A binder for this site on mitochondrial methylmalonyl-CoA epimerase has to cover greasy side chains while satisfying the charges, histidines and exposed backbone around them. Burying a polar group without a partner can cancel what hydrophobic packing gains. All complexes here are models, so every binding outcome is a prediction rather than a measurement.

Target sequence: MRRVVKAAALAAGATGLFSRVQTSVAIGRSFSTPQSQFQESSPVWKLGRLNHVAVAVPDLEKASSFYRDVLGAQVSEVVPLPEHGVSVVFVNLGNTKMELLHPLGSDSPITGFLQKNKAGGMHHVCIEVDNISAAVMDLKKKKIRSLSDEAKIGAHGKPVIFLHPKDCGGVLVELEQA

Starting 72-residue minibinder: SEADRLARRFRRLYRRYKRGEDSDDLKDEIDDFLDDAKRYMDRNDLPEDYGYPGMYVNGMYANLREIRKELQ

Predicted structure:
């Protein structure tokens, strides 16, 4: 049934200029899920690029030295972010970056992760979206849990929201407004 | 807010620990905090082991849980 919908969409290119607009309406229910009939209320948004992969590490200097000296990556100085409870080192890969995270302060939000993962590990991925407000509304309709009620200003000065890892295949996903 | 009240309790307990207190009163108050912080995280559907920047209650919980193990 879904394959019939795809074939019907191809037929729209066969007629004259003005009649082609009308032809799209002829893609009735028959064997399709006529998405246009049921999508009028859905917010429009789309994913962009991978902004970063965050890695929690027990020893920030040792991890930085591995990327810089062994792998030859471009590695930043340590950037303290006390308002987020972490120190960060950026590993620039050109098309994206890695963020090496270490706890800063006695109440750091990543302390529990490192207690369970003593050697460190991938903590979250951050994916850009073109319209975070639309994404939040659409994901709520789809019953995807977020870790806050609304997007908040993140470490990069952009609105972000974290999605619950149980709804994202065990991965902590951050969405960031492009 | 509840998070702010938890943060104030955490700072007081953490300061007592850092001063070297190892008393039954401290242990009991840490246990009470851990119960309250766990209930806060459960009510807000927060993953215990995953904290993002800004989720300080999860960090406070994790830190005092380890301190409590050290004290007994």
């Amino acid at each position: 049934m879904r394959r019939v919908v795809k074939a019907a969409a191809l037929a729209a290119g066969a007629t004259g200029l003005f009649s082609r607009v009308q032809t799209s309406v002829a893609i009735g229910r028959s064997f399709s899920t006529p998405q246009s009939q049921f999508q009028e209320s859905s917010p429009v948004w789309k994913l962009g690029r991978l902004n970063h992969v965050a890695v929690a590490v027990p020893d920030l200097e040792k991890a930085s030295s591995f990327y810089r000296d062994v792998l030859g990556a471009q590695v930043s100085e340590v950037v303290p972010l006390p308002e987020h409870g972490v120190s960060v080192v950026f590993v620039n890969l050109g098309n994206t970056k890695m963020e090496l995270l270490h706890p800063l302060g006695s109440d750091s939000p990543i302390t529990g992760f490192l207690q369970k993962n003593k050697a460190g590990g991938m903590h979250h991925v951050c994916i850009e979206v073109d319209n975070i407000s639309a994404a939040v509304m659409d994901l709520k309709k789809k019953k995807i849990r977020s870790l806050s009620d609304e997007a908040k200003i993140g470490a990069h000065g952009k609105p972000v929201i974290f999605l619950h890892p149980k709804d994202c295949g065990g991965v902590l996903v951050e969405l960031e407004q492009a | 807010s509840e998070a702010d009240r938890l943060a104030r309790r955490f700072r007081r307990l953490y300061r007592r620990y850092k001063r070297g207190e190892d008393s039954d009163d401290l242990k009991d108050e840490i246990d009470d905090f851990l119960d309250d912080a766990k209930r806060y995280m459960d009510r807000n559907d927060l993953p215990e082991d995953y904290g993002y920047p800004g989720m300080y209650v999860n960090g406070m919980y994790a830190n005092l849980r380890e301190i409590r193990k050290e004290l007994q």

The binder lays a central loop over target residues F113, L147, F162, P165 and L172, while its first and third helices meet the target's S106–Q115 stretch. Mutations are always in the binder. Each step modifies the reference, meaning the best design so far, and is compared with it.

Step 1 combines Y14F, P53A and E66Q, and is predicted to bind worse. In the reference, Y14 rests on target S106, P53 on target H84 and F162, and E66 on target Q115. The variant has no reliable pose, though losing proline's packing and rigidity is a plausible cost.

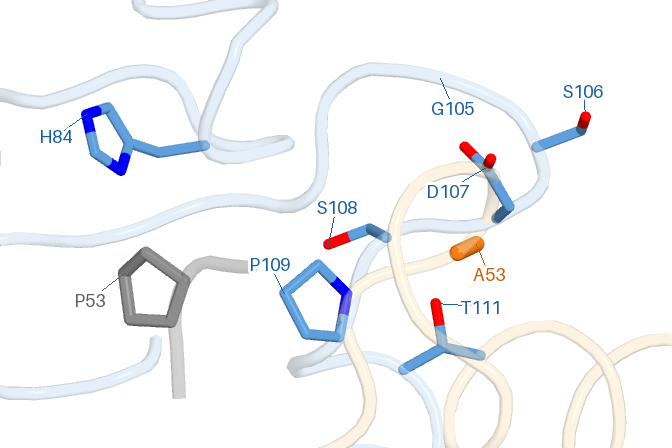
P53A overlaid on the earlier pose near target H84 and P109, with the old side chain gray, the new one orange and target residues blue. These views use one predicted model apiece and draw its polar contacts as dashes; the text goes by what most predictions agree on, which may be fewer bonds.

Step 2, G54S with G59K, underperforms in silico. These glycines only graze the target, G54 at H84 and P109, and G59 along S106–P109. Side chains may not fit there, but the model cannot place the variant with confidence.

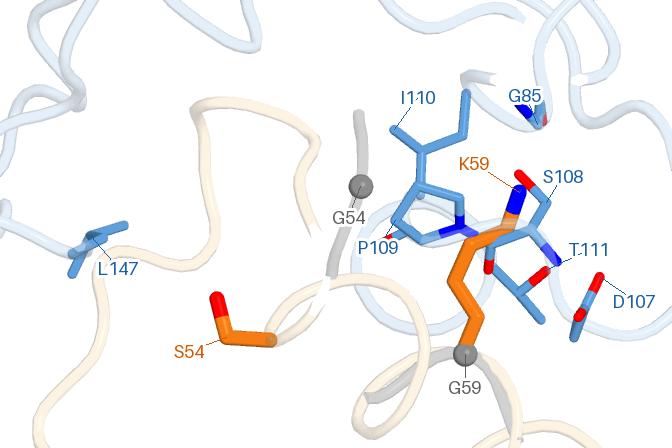
G59K and G54S overlaid on the earlier pose near target D107, S108 and P109.

In step 3, G51Y, Y56G and E66A are computed to be unfavorable. The G51 backbone hydrogen-bonds to target P109 and H123, while Y56 bonds to the target's P82–H84 backbone and packs against D107 and P109. The new pose is uncertain, but crowding one site while emptying the other could explain the loss.

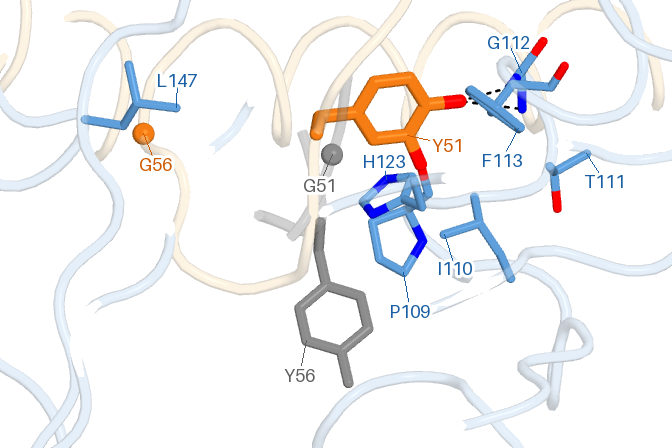
G51Y and Y56G with target P109, F113 and H123.

Step 4 brings G51S, M55E and Y56R, and is predicted to bind far better. R56 keeps backbone hydrogen bonds to target P82 and E83 and adds a salt bridge to target D107, which tyrosine cannot make. S51 trades glycine's hydrogen bonds for packing on target P109, and E55, like the methionine, only brushes that residue. Binder N58 also gains a bond to the P109 backbone. The salt bridge is an attractive explanation, though it is not isolated. This design becomes the reference.

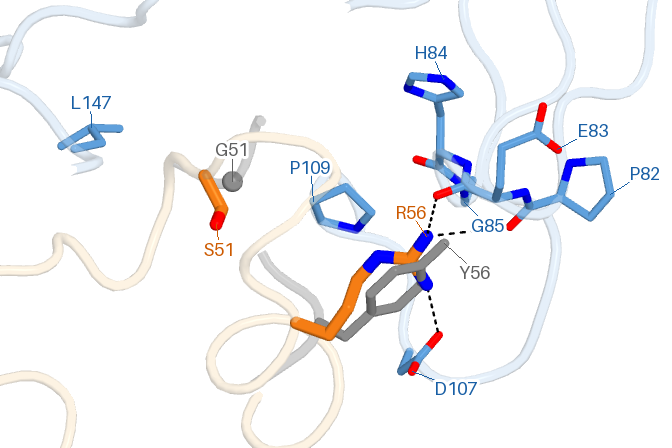
Y56R and G51S with target P82, E83, D107 and P109.

Step 5, with D22N, Y50V and S51G, outperforms in silico and is carried forward. V50 keeps the tyrosine's contacts with target F113 and H123 but gives up P165 and L172. Restored G51 regains its backbone bond to target H123, and position 22 stays clear of the target. Apparently neither the large ring nor the serine is essential.

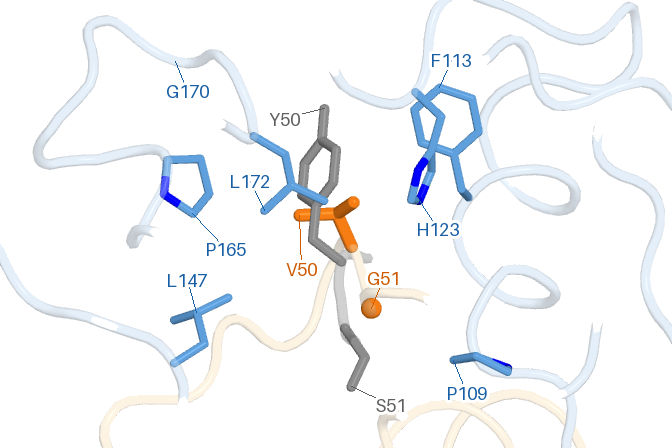
Y50V and S51G with target F113, H123, P165 and L172.

Step 6 introduces L46M, G54R and E66V, and is predicted to weaken binding greatly. In the reference, L46 touches target L147, E66 touches Q115, and G54 shares a backbone hydrogen bond with target H84. No dependable pose emerges. As with serine earlier, a side chain at 54 might obstruct that close approach.

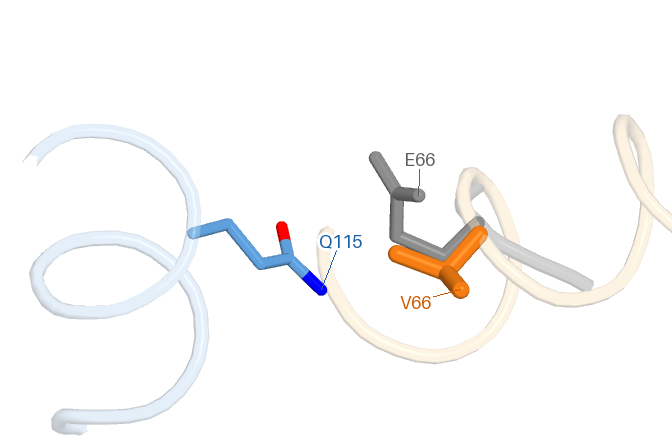
E66V overlaid on the earlier pose beside target Q115.

For step 7, Y14S, N63D and E66A are computed to be highly unfavorable. S14 no longer reaches target S106, and A66 hardly meets target Q115. D63 still touches S106 but loses the hydrogen bond to its backbone, probably because aspartate lacks asparagine's donor group.

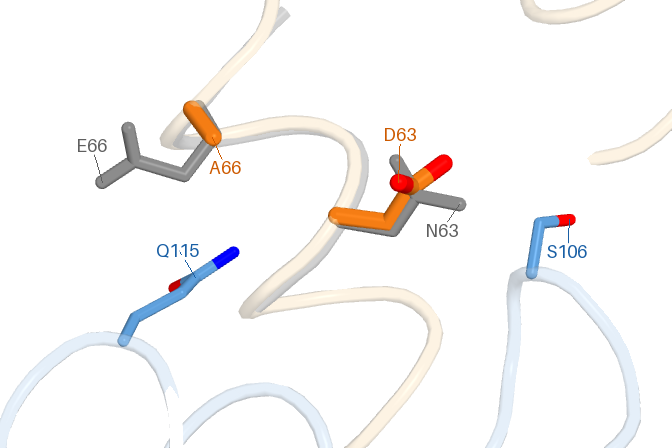
N63D and E66A with target S106 and Q115.

Step 8 pairs Y52M with A62Y and underperforms by a wide margin in silico. M52 preserves packing on target L147 and F162. Y62 keeps alanine's contacts with target T111 and Q115, extends to G112 and K116, and hydrogen-bonds to K116. These richer contacts do not explain the result.

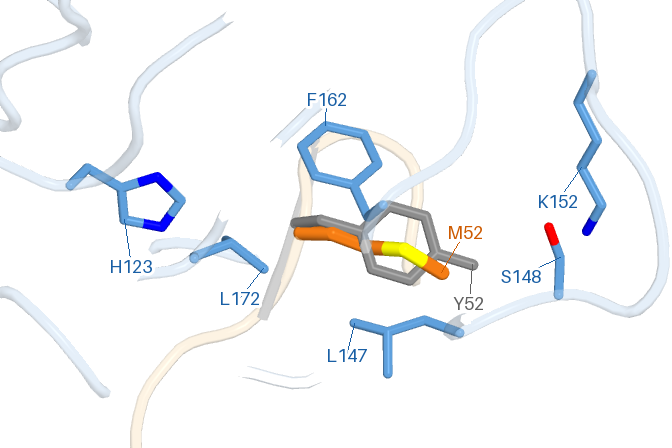
Y52M with target L147, F162 and L172.

With E55F and N58K, step 9 is predicted to bind much worse. Both original residues only skim target P109 in this reference, and the variant's placement is unresolved, so the cause is unclear.

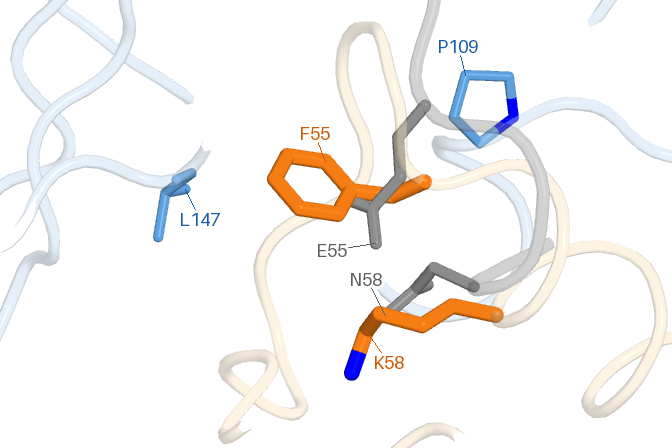
E55F and N58K with target P109 and L147.

Step 10 makes F10L, V50D and Y52F, and is computed to be very unfavorable. F10 normally lies against target S106 and D107, V50 against F113 and H123, and Y52 against L147 and F162. There is no trustworthy new pose, but pressing a carboxylate against the target's F113 ring would likely carry a desolvation cost.

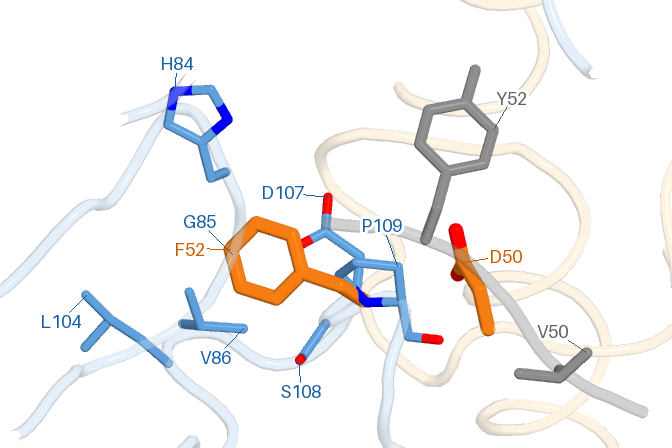
Y52F and V50D overlaid on the earlier pose near target H84, D107 and P109.

Step 11, D49W plus Y52V, is predicted to strengthen binding. Where D49 touches only target K116, W49 covers target F113, P165 and L172, a nonpolar patch that suits an indole. V52 retains target L147 and F162 and adds L172. The neighboring segment also rearranges: binder L46 and P47 leave L147, N44 gains a backbone bond to target H164, and D45 packs against H164 and K166. Better hydrophobic coverage is the likely benefit of the pair, which now joins the reference.

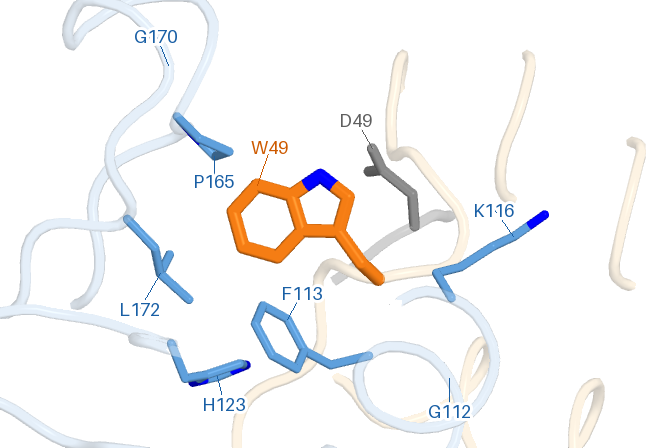
D49W with target F113, K116, P165 and L172.

In step 12, L46T, E48K and P53Q are predicted to bind far worse. The reference has L46 on target H164, P53 on H84 and F162, and E48 in a salt bridge with target K116. The variant cannot be positioned reliably, but lysine at 48 would be expected to turn that attraction into repulsion.

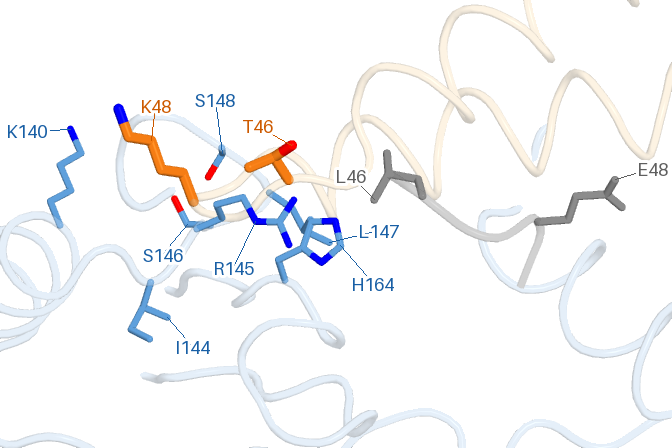
E48K and L46T overlaid on the earlier pose near target R145, L147 and H164.

Step 13 applies N44W, G51M and P53I, and underperforms heavily in silico. N44 and G51 use their backbones to bond to target H164 and H123, respectively, and P53 sits on H84 and F162. With the new arrangement in doubt, crowding is only a guess, although position 51 has appeared in improved designs only as glycine or serine.

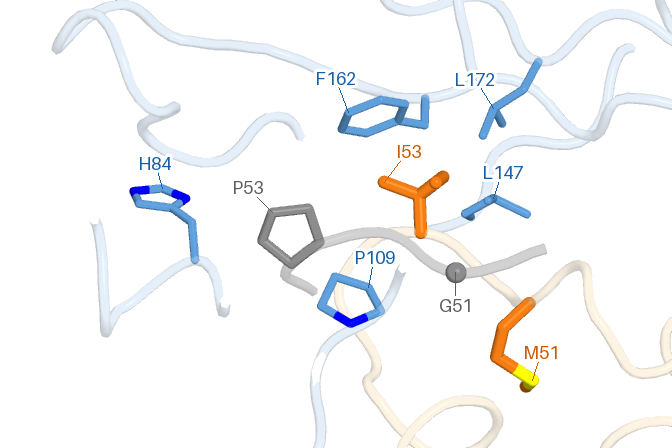
P53I and G51M overlaid on the earlier pose near target H84, P109 and F162.

Step 14 combines Y14F, D45N and V50I, and is predicted to weaken binding sharply. D45 forms salt bridges with target R145 and K166 and a backbone bond to H164, whereas neutral N45 just grazes L147 and H164. The pose shifts, with I50 contacting target F113, H123 and L172 in place of valine's P165. F14 stays on target S106. Losing the charged anchor seems the likeliest cause.

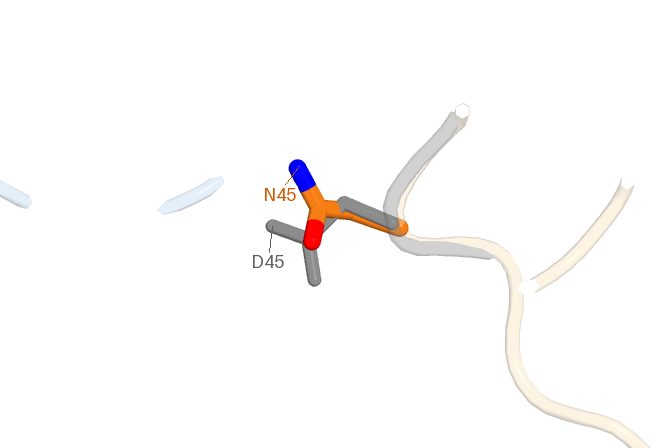
D45N with the old binder overlaid on the new pose and no target residue close enough to draw.

The step 15 mutations, V50F, R65N and E66M, are computed to be strongly unfavorable. F50 adds target F113, H123 and L172 to valine's P165 contact, but binder N44 loses its bond to H164 and D45 its packing on H164 and K166. N65 drops arginine's hydrogen bond to target Q115, while position 66 remains marginal. As with isoleucine, extra bulk at 50 may displace the neighboring loop.

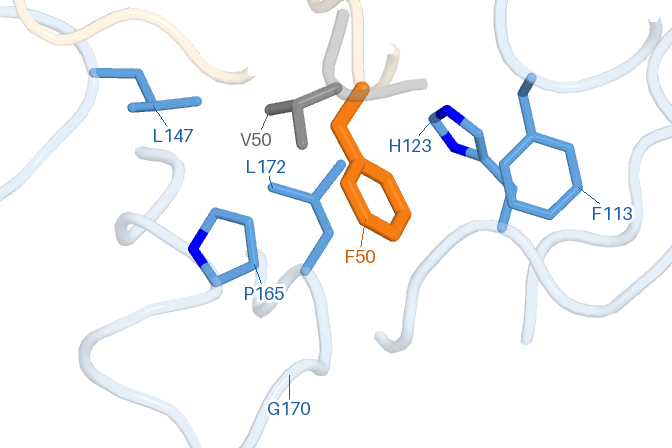
V50F with target F113, H123, P165 and L172.

Step 16, D45E with N63R, is predicted to bind much worse. E45 keeps the salt bridge to target R145 and the backbone bond to H164, but loses K166. R63 touches target S106 without asparagine's hydrogen bond, and binder W49 slips off target L172. Side-chain length may matter at 45 as well as charge, though N63R could share the blame.

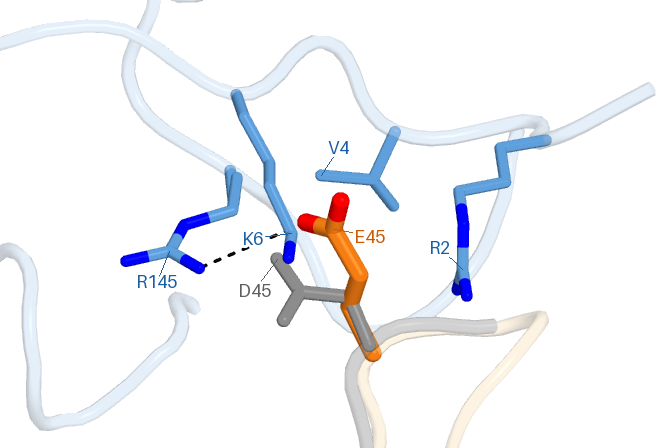
D45E with the old binder overlaid on the new pose, near target R145, R2, V4 and K6.

Step 17 pairs Y14F with L46F and underperforms markedly in silico. F14 keeps tyrosine's contact with target S106, while F46 packs on target L147 instead of leucine's H164. Binder N44 loses its H164 bond and D45 its K166 salt bridge, suggesting that the ring pulls this segment out of register.

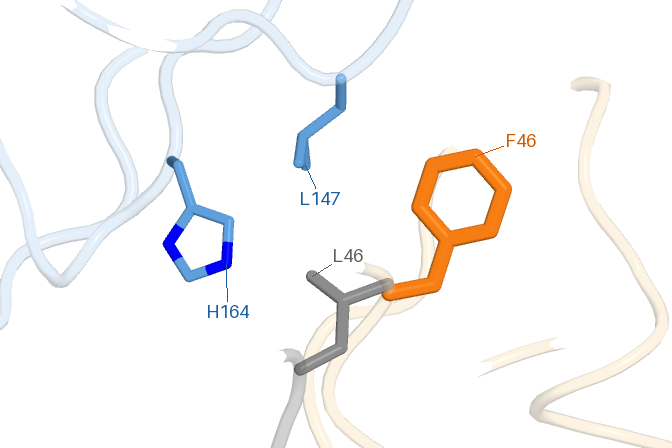
L46F with target L147 and H164.

The best design overall comes from step 11. It carries D22N, D49W, Y50V, Y52V, M55E and Y56R, has a confidently modeled interface, and is predicted to bind far better than the starting design.

Final sequence: SEADRLARRFRRLYRRYKRGENSDDLKDEIDDFLDDAKRYMDRNDLPEWVGVPGERVNGMYANLREIRKELQ

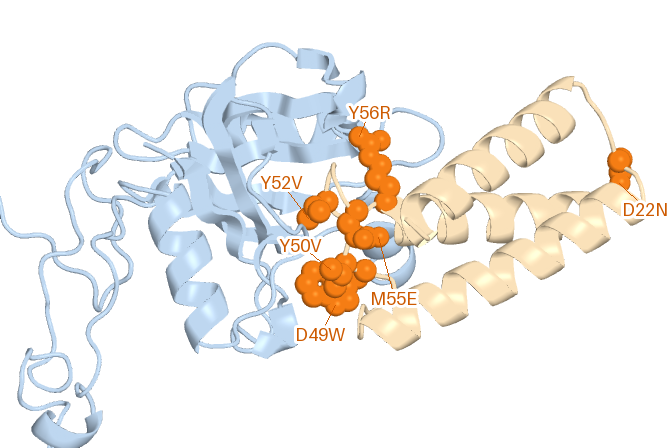
The final complex, with the target pale blue, the binder pale orange and side chains that differ from the start as orange spheres.

For this target, the predictions favor a nonpolar loop with well-placed charges around it. The binder's center has a large aromatic at 49 over target F113, P165 and L172, compact valines at 50 and 52, glycine at 51 beside target H123, and proline at 53 against target H84 and F162. Around it, they favor aspartate at 45 for target R145 and K166, leucine at 46 for H164, glutamate at 48 for K116, and arginine at 56 for D107. Hydrogen-bond donors at 63 and 65 serve target S106 and Q115, with the binder's aromatic F10 and Y14 resting on S106.

The predictions argue against bulk at binder positions 51 and 54, replacing P53, enlarging or charging V50, and disturbing the 44–46 segment. Since every step changes several residues, these preferences are inferences from combinations. Extra contacts alone are a poor guide, as several designs gain them and are still predicted to bind much worse.